Student: This site asks for two things at once. It has greasy patches, several of them aromatic, beside an acidic side chain, two lysines and polar amides. A binder must cover the grease without leaving the polar groups unpaired. The target is a bacterial sulfur carrier subunit of molybdopterin synthase, which passes sulfur into molybdenum cofactor synthesis.
Target sequence: MIVKLLVFGIFTDIFGANQVDFELPTPINVGQLKAFIAKKFPQTEALNFAIAVDETYADDDLIINENQIIALIPPVSGG
Starting antibody Fv, the first baseline: VH: QVQLQQSGSEMARPGASVKLPCKASGDSFTDTPFHWVKQRHGHGPEWIGNILPGSGYTNYAEKFKNKVTLTVDRSSRTVYMHLSRLTSEDSAVYYCTRRIGTEGKNYWGQGTSLTVSS VL: DILMTQTPLSLPVSLGDQASISCRSSQNLLSEEGNYELEWYLQRPGQSPKLLIYKASNRVSGVPDRFSGSGSGTDFTLKISRVEAEDLGIYYCFQTLSIPNTFGGGTKLEIK

Tutor: Number each chain straight through from its first residue, with HC for heavy and LC for light. Both the structures and the binding effects here are computed, not measured, and may be mistaken.

Student: Start with HC I100→R. I100 sits in CDR-H3 and makes no steady contact with the target. What does arginine do?

Tutor: The change is predicted to boost binding, so it joins the baseline. R100 itself only grazes the target's D13. Around it, though, HC R99 gains an H-bond to the backbone of the target's G16, and the backbones of HC G101 and T102 now H-bond to D13. A positive charge near an acidic residue is a plausible reason.

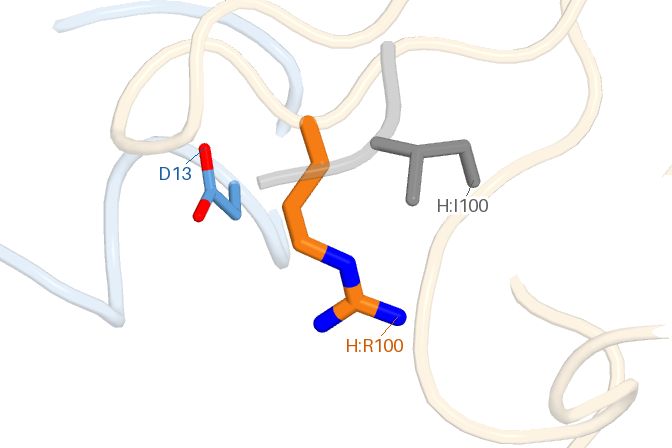
HC I100→R beside the target's D13, with the old side chain in gray, the new one in orange and the target in blue. Each close-up shows one of several predicted models, with close polar atoms joined by dashes; a bond that most other predictions lack is treated as absent in the text.

Student: And HC R100→P, at that same spot near D13?

Tutor: This one is expected to hurt, and the baseline keeps R100. P100 has no steady contact, and the H-bonds from HC R99 to G16 and from HC G101 to D13 both disappear. Proline carries no charge to offer D13, which probably matters.

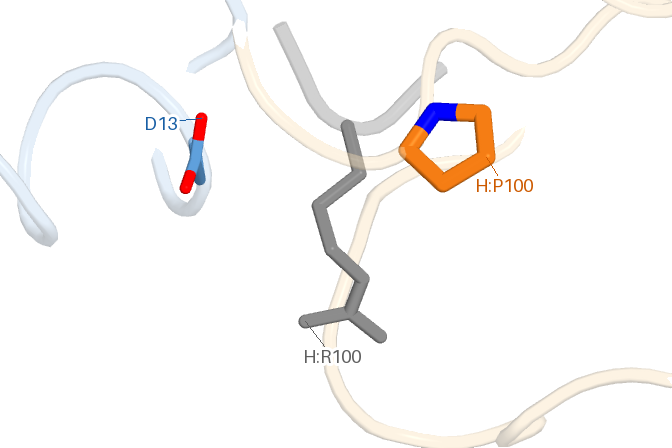
HC R100→P and the target's D13.

Student: Next is HC L52→D in CDR-H2. L52 packs against the target's F41, so this swaps a greasy side chain for an acid.

Tutor: It is predicted to stabilize the complex, and D52 enters the baseline. D52 still packs against F41 and adds an H-bond to the target's Q43, which leucine's side chain cannot make. There is a cost: HC N50 loses its H-bond to the backbone of F15, and HC Y57 no longer packs on F15. Gaining a polar partner for Q43 may outweigh that.

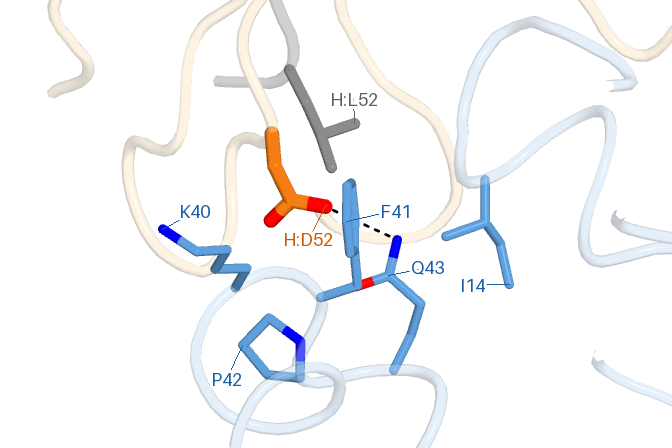
HC L52→D among the target's I14, K40, F41, P42 and Q43.

Student: Consider HC G101→F in CDR-H3. The glycine's backbone H-bonds to D13. Does a large ring fit there?

Tutor: The variant is predicted to destabilize the complex severely, so G101 stays. The model finds no reliable placement for it, which leaves no new contacts to read. A bulky, uncharged ring may simply be a poor neighbor for acidic D13.

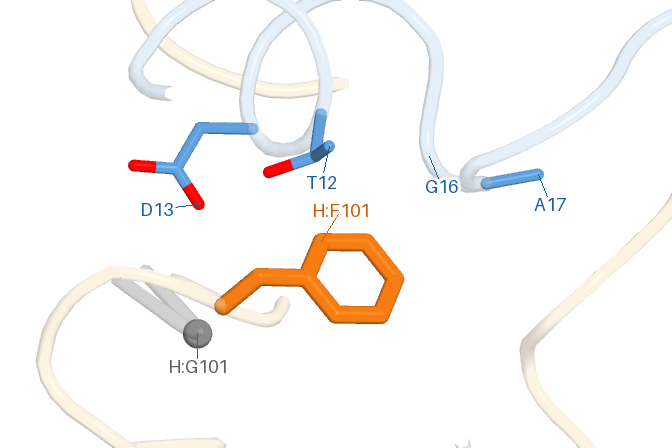
HC G101→F near the target's T12, D13, G16 and A17.

Student: Now two changes together: HC D31→F in CDR-H1 and HC G54→W in CDR-H2. D31 H-bonds to Q43 through its backbone, and G54 lightly touches the target's P42.

Tutor: Together they are expected to hurt badly, and the baseline is unchanged. Again the predicted placement can't be trusted. Two big aromatic side chains at the polar edge around Q43 could crowd the interface, but the pair doesn't show which one does the damage.

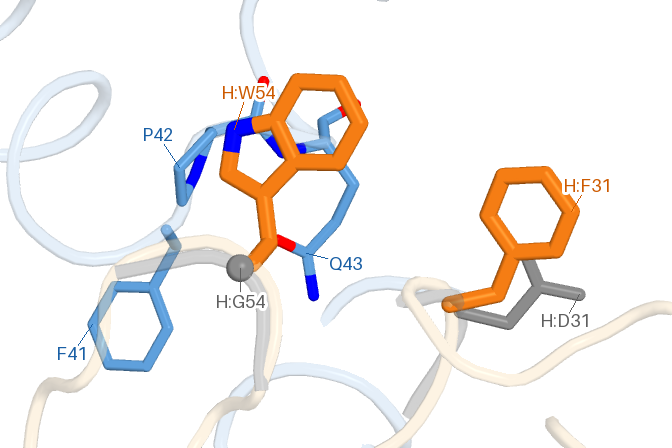
HC D31→F and HC G54→W, laid onto the earlier design's pose, with the target's F41, P42 and Q43.

Student: On the light chain, take LC E32→Y in CDR-L1 with LC L97→I in CDR-L3. E32 packs on the target's L6 and F8. L97 packs on N18 and Q19 and pairs with them backbone to backbone.

Tutor: Binding is predicted to stay about level, so neither change is carried forward. Y32 and I97 keep the contacts of the residues they replace, while HC T102 loses its contacts with D13. Tyrosine can cover greasy L6 and F8, and isoleucine is much like leucine, so a small net effect is reasonable.

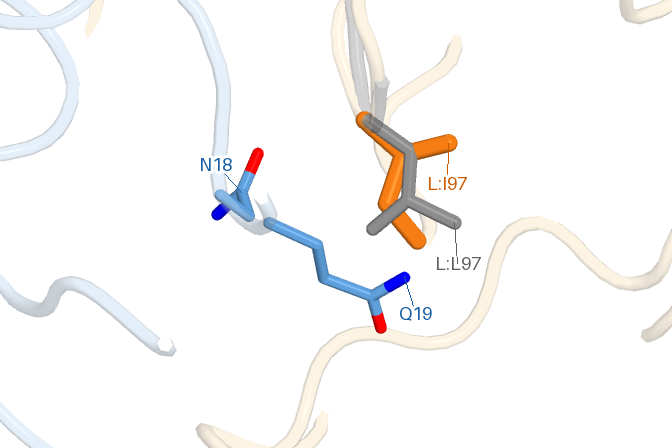
LC L97→I beside the target's N18 and Q19.

Student: What about HC T30→N in CDR-H1 with LC N101→T in CDR-L3? T30 brushes Q43, while the side chain of N101 H-bonds to the backbone of G16.

Tutor: That variant is predicted to diminish binding, and the baseline stands. N30 brushes Q43 just as threonine did, but T101 only skims G16 and the H-bond is gone. Losing that bond is a likely cause, though the two changes weren't separated.

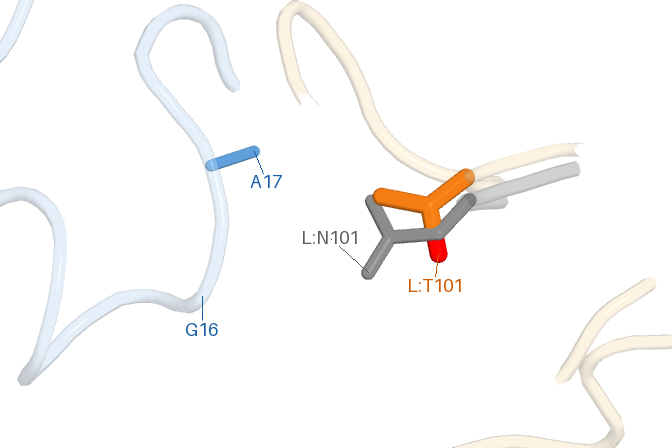
LC N101→T near the target's G16 and A17.

Student: Another pair: HC P33→R in CDR-H1 and HC R100→M in CDR-H3. P33 packs on the target's I14, and R100 lies lightly against D13.

Tutor: The complex is predicted to be strongly destabilized, so both original residues remain. No dependable pose comes out. The pair puts a charge where proline met greasy I14 and removes one near D13. Either could hurt, and the result can't be assigned to one of them.

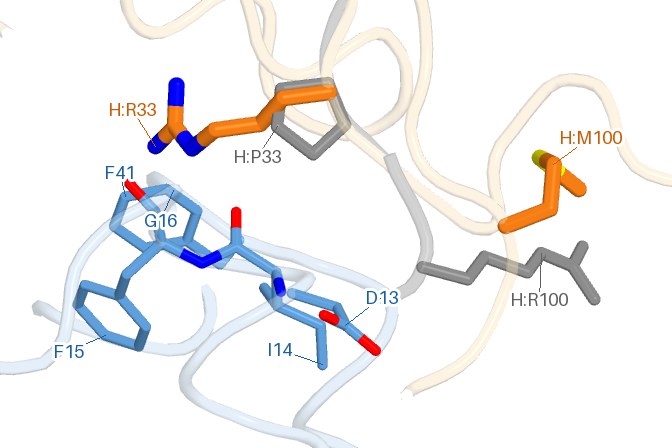
HC P33→R and HC R100→M, laid onto the earlier design's pose, with the target's D13, I14, F15, G16 and F41.

Student: HC S55→V looks modest. In CDR-H2, the side chain of S55 H-bonds to the backbone of K40, and it packs on K40 and P42.

Tutor: Modest in size, yet it is expected to hurt a great deal, and S55 is kept. V55 still packs on K40 and P42, but its side chain can't H-bond. The backbone H-bond from HC D31 to Q43 goes too. The lost polar contact is the likeliest reason.

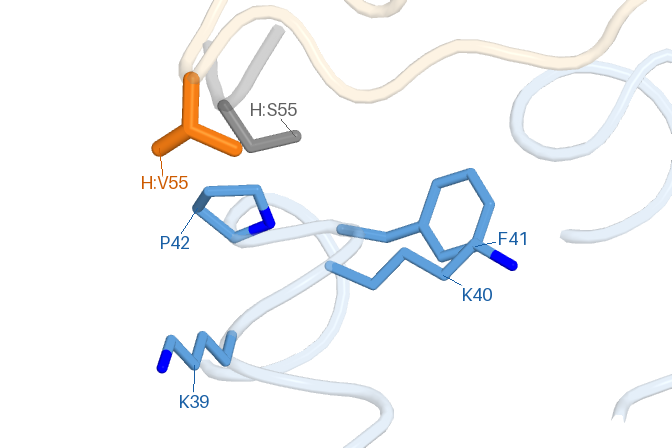
HC S55→V against the target's K39, K40, F41 and P42.

Student: Then HC Y57→V, also in CDR-H2. Y57 packs on the target's F22, K40 and F41.

Tutor: A large loss of binding is predicted, and the baseline holds on to Y57. The variant has no trustworthy pose. Valine is smaller and has no ring, so it probably covers that broad patch poorly.

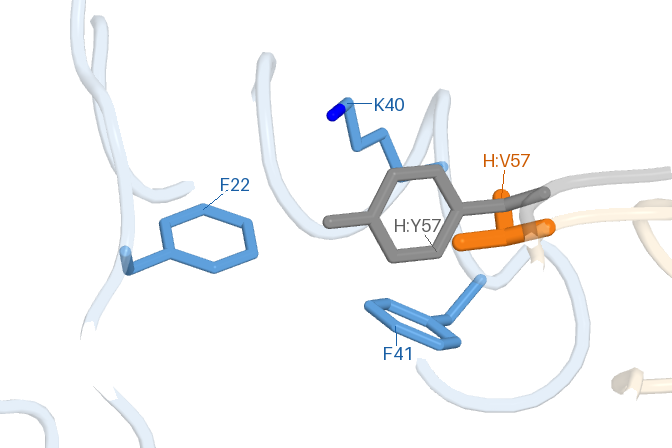
HC Y57→V with the target's F22, K40 and F41.

Student: Go back to HC position 52, with D52→Y, plus LC T96→I in CDR-L3. D52 packs on F41 and H-bonds to Q43. T96 makes slight contact with G16, A17 and N18.

Tutor: The two together are predicted to destabilize the complex heavily, so neither is adopted. With no confident placement, the contacts can't explain why. Replacing a small acid with a bulky ring is one suspect, but the light-chain change may contribute.

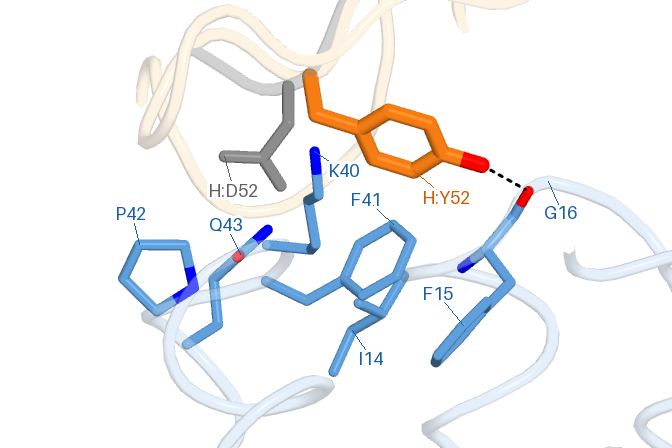
HC D52→Y among the target's I14, F15, G16, K40, F41, P42 and Q43.

Student: LC E33→S, in CDR-L1? E33 packs on F8, and its side chain H-bonds to the backbone of the target's G9.

Tutor: It is expected to hurt, and E33 stays in the baseline. S33 just grazes F8 and loses the H-bond to G9. Over on the heavy chain, Y57 stops packing on F22. Serine is shorter than glutamate, so it may not reach as far.

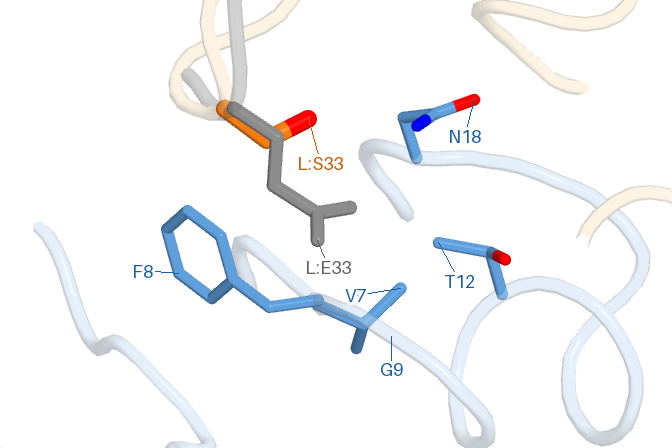
LC E33→S near the target's V7, F8, G9, T12 and N18.

Student: Now LC S31→Q in CDR-L1 with LC I99→Y in CDR-L3. S31 packs on N18, and I99 packs on A17.

Tutor: Binding is predicted to fall sharply, leaving the baseline as it was. The pose is too uncertain to read. Both new side chains are larger, and tyrosine is a lot to place against small A17, but the two effects can't be pulled apart.

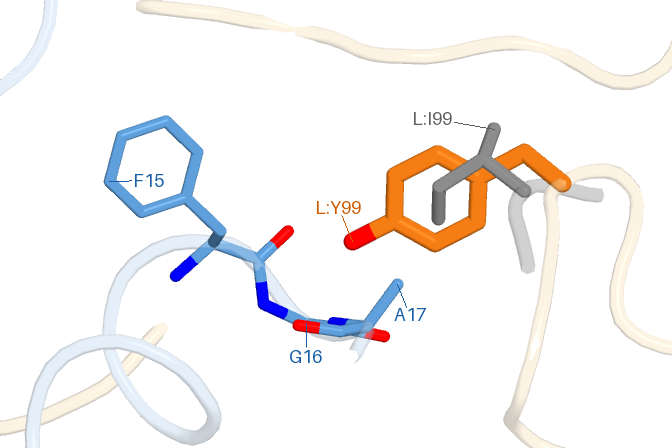
LC I99→Y, laid onto the earlier design's pose, with the target's F15, G16 and A17.

Student: HC G101→K returns to the glycine whose backbone H-bonds to D13. What does a long, charged side chain do there?

Tutor: The change is predicted to boost binding, and K101 becomes part of the baseline. It keeps the backbone H-bond to D13, adds one to N18, and packs on T12, G16 and A17. LC N101 gives up its H-bond to G16. Lysine's positive charge suits acidic D13, which phenylalanine could not offer, so bulk alone doesn't decide this position.

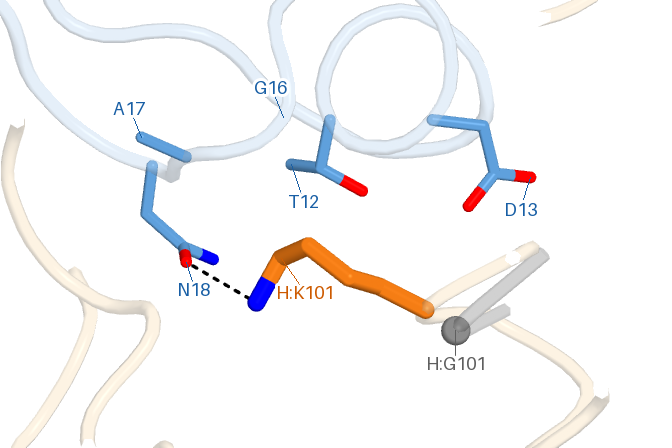
HC G101→K among the target's T12, D13, G16, A17 and N18.

Student: And HC T32→V in CDR-H1 with LC I99→L in CDR-L3? T32 barely meets D13 and Q43, while I99 packs on A17 and V20.

Tutor: The pair is expected to help, so both join the baseline. V32 packs more firmly on D13, and L99 keeps the contacts with A17 and V20. LC N101 regains its H-bond to the backbone of G16, though HC K101 no longer packs on G16 and A17. Leucine is as greasy as isoleucine, which fits the retained contacts, but the gain can't be credited to either change alone.

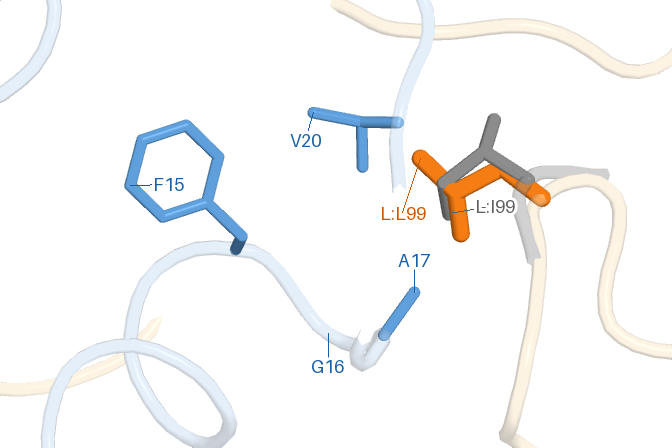
LC I99→L with the target's F15, G16, A17 and V20.

Student: So which design finishes as the best?

Tutor: The one carrying HC T32→V, L52→D, I100→R and G101→K, plus LC I99→L. It is predicted to bind far better than the starting design.
Final design: VH: QVQLQQSGSEMARPGASVKLPCKASGDSFTDVPFHWVKQRHGHGPEWIGNIDPGSGYTNYAEKFKNKVTLTVDRSSRTVYMHLSRLTSEDSAVYYCTRRRKTEGKNYWGQGTSLTVSS VL: DILMTQTPLSLPVSLGDQASISCRSSQNLLSEEGNYELEWYLQRPGQSPKLLIYKASNRVSGVPDRFSGSGSGTDFTLKISRVEAEDLGIYYCFQTLSLPNTFGGGTKLEIK

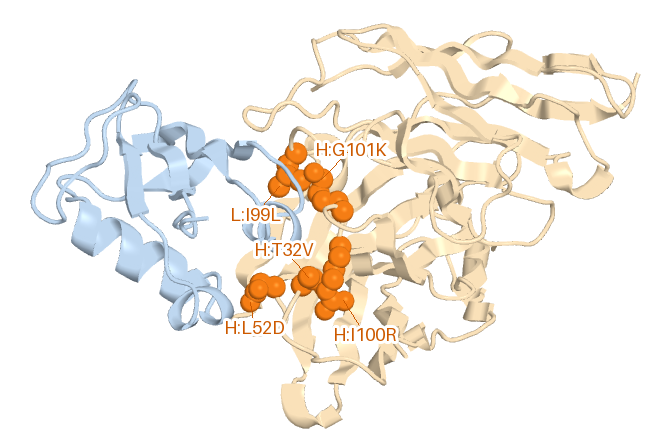
The whole final complex, with the target in pale blue, the binder in pale orange and the side chains that differ from the start as orange spheres.

Student: What does this target want from a binder, then?

Tutor: On the heavy chain, the predictions favor keeping an aromatic Y57 over F22, K40 and F41, and a small, H-bonding S55 at K40 and P42. Valine is predicted to cost a lot at either position. At 52, an acid that reaches Q43 is favored over leucine. Near D13, the predictions favor positive charge: arginine over isoleucine or proline at 100, and lysine over glycine or phenylalanine at 101.

Student: And the light chain?

Tutor: Keep E33 for F8 and G9, and a greasy, mid-sized residue at 99 for A17 and V20. N101 looks useful through G16, but not indispensable, since G101→K is expected to help even without that H-bond. Positions 32 and 97 seem tolerant, though they were only changed together.

Student: What should be avoided?

Tutor: The predictions warn against trading away side chains that H-bond, and against uncharged bulk beside D13. Be wary too of large aromatics at HC 31, 52 and 54 or LC 99, and of arginine at HC 33. Those cautions are weaker, because each comes from a pair of changes.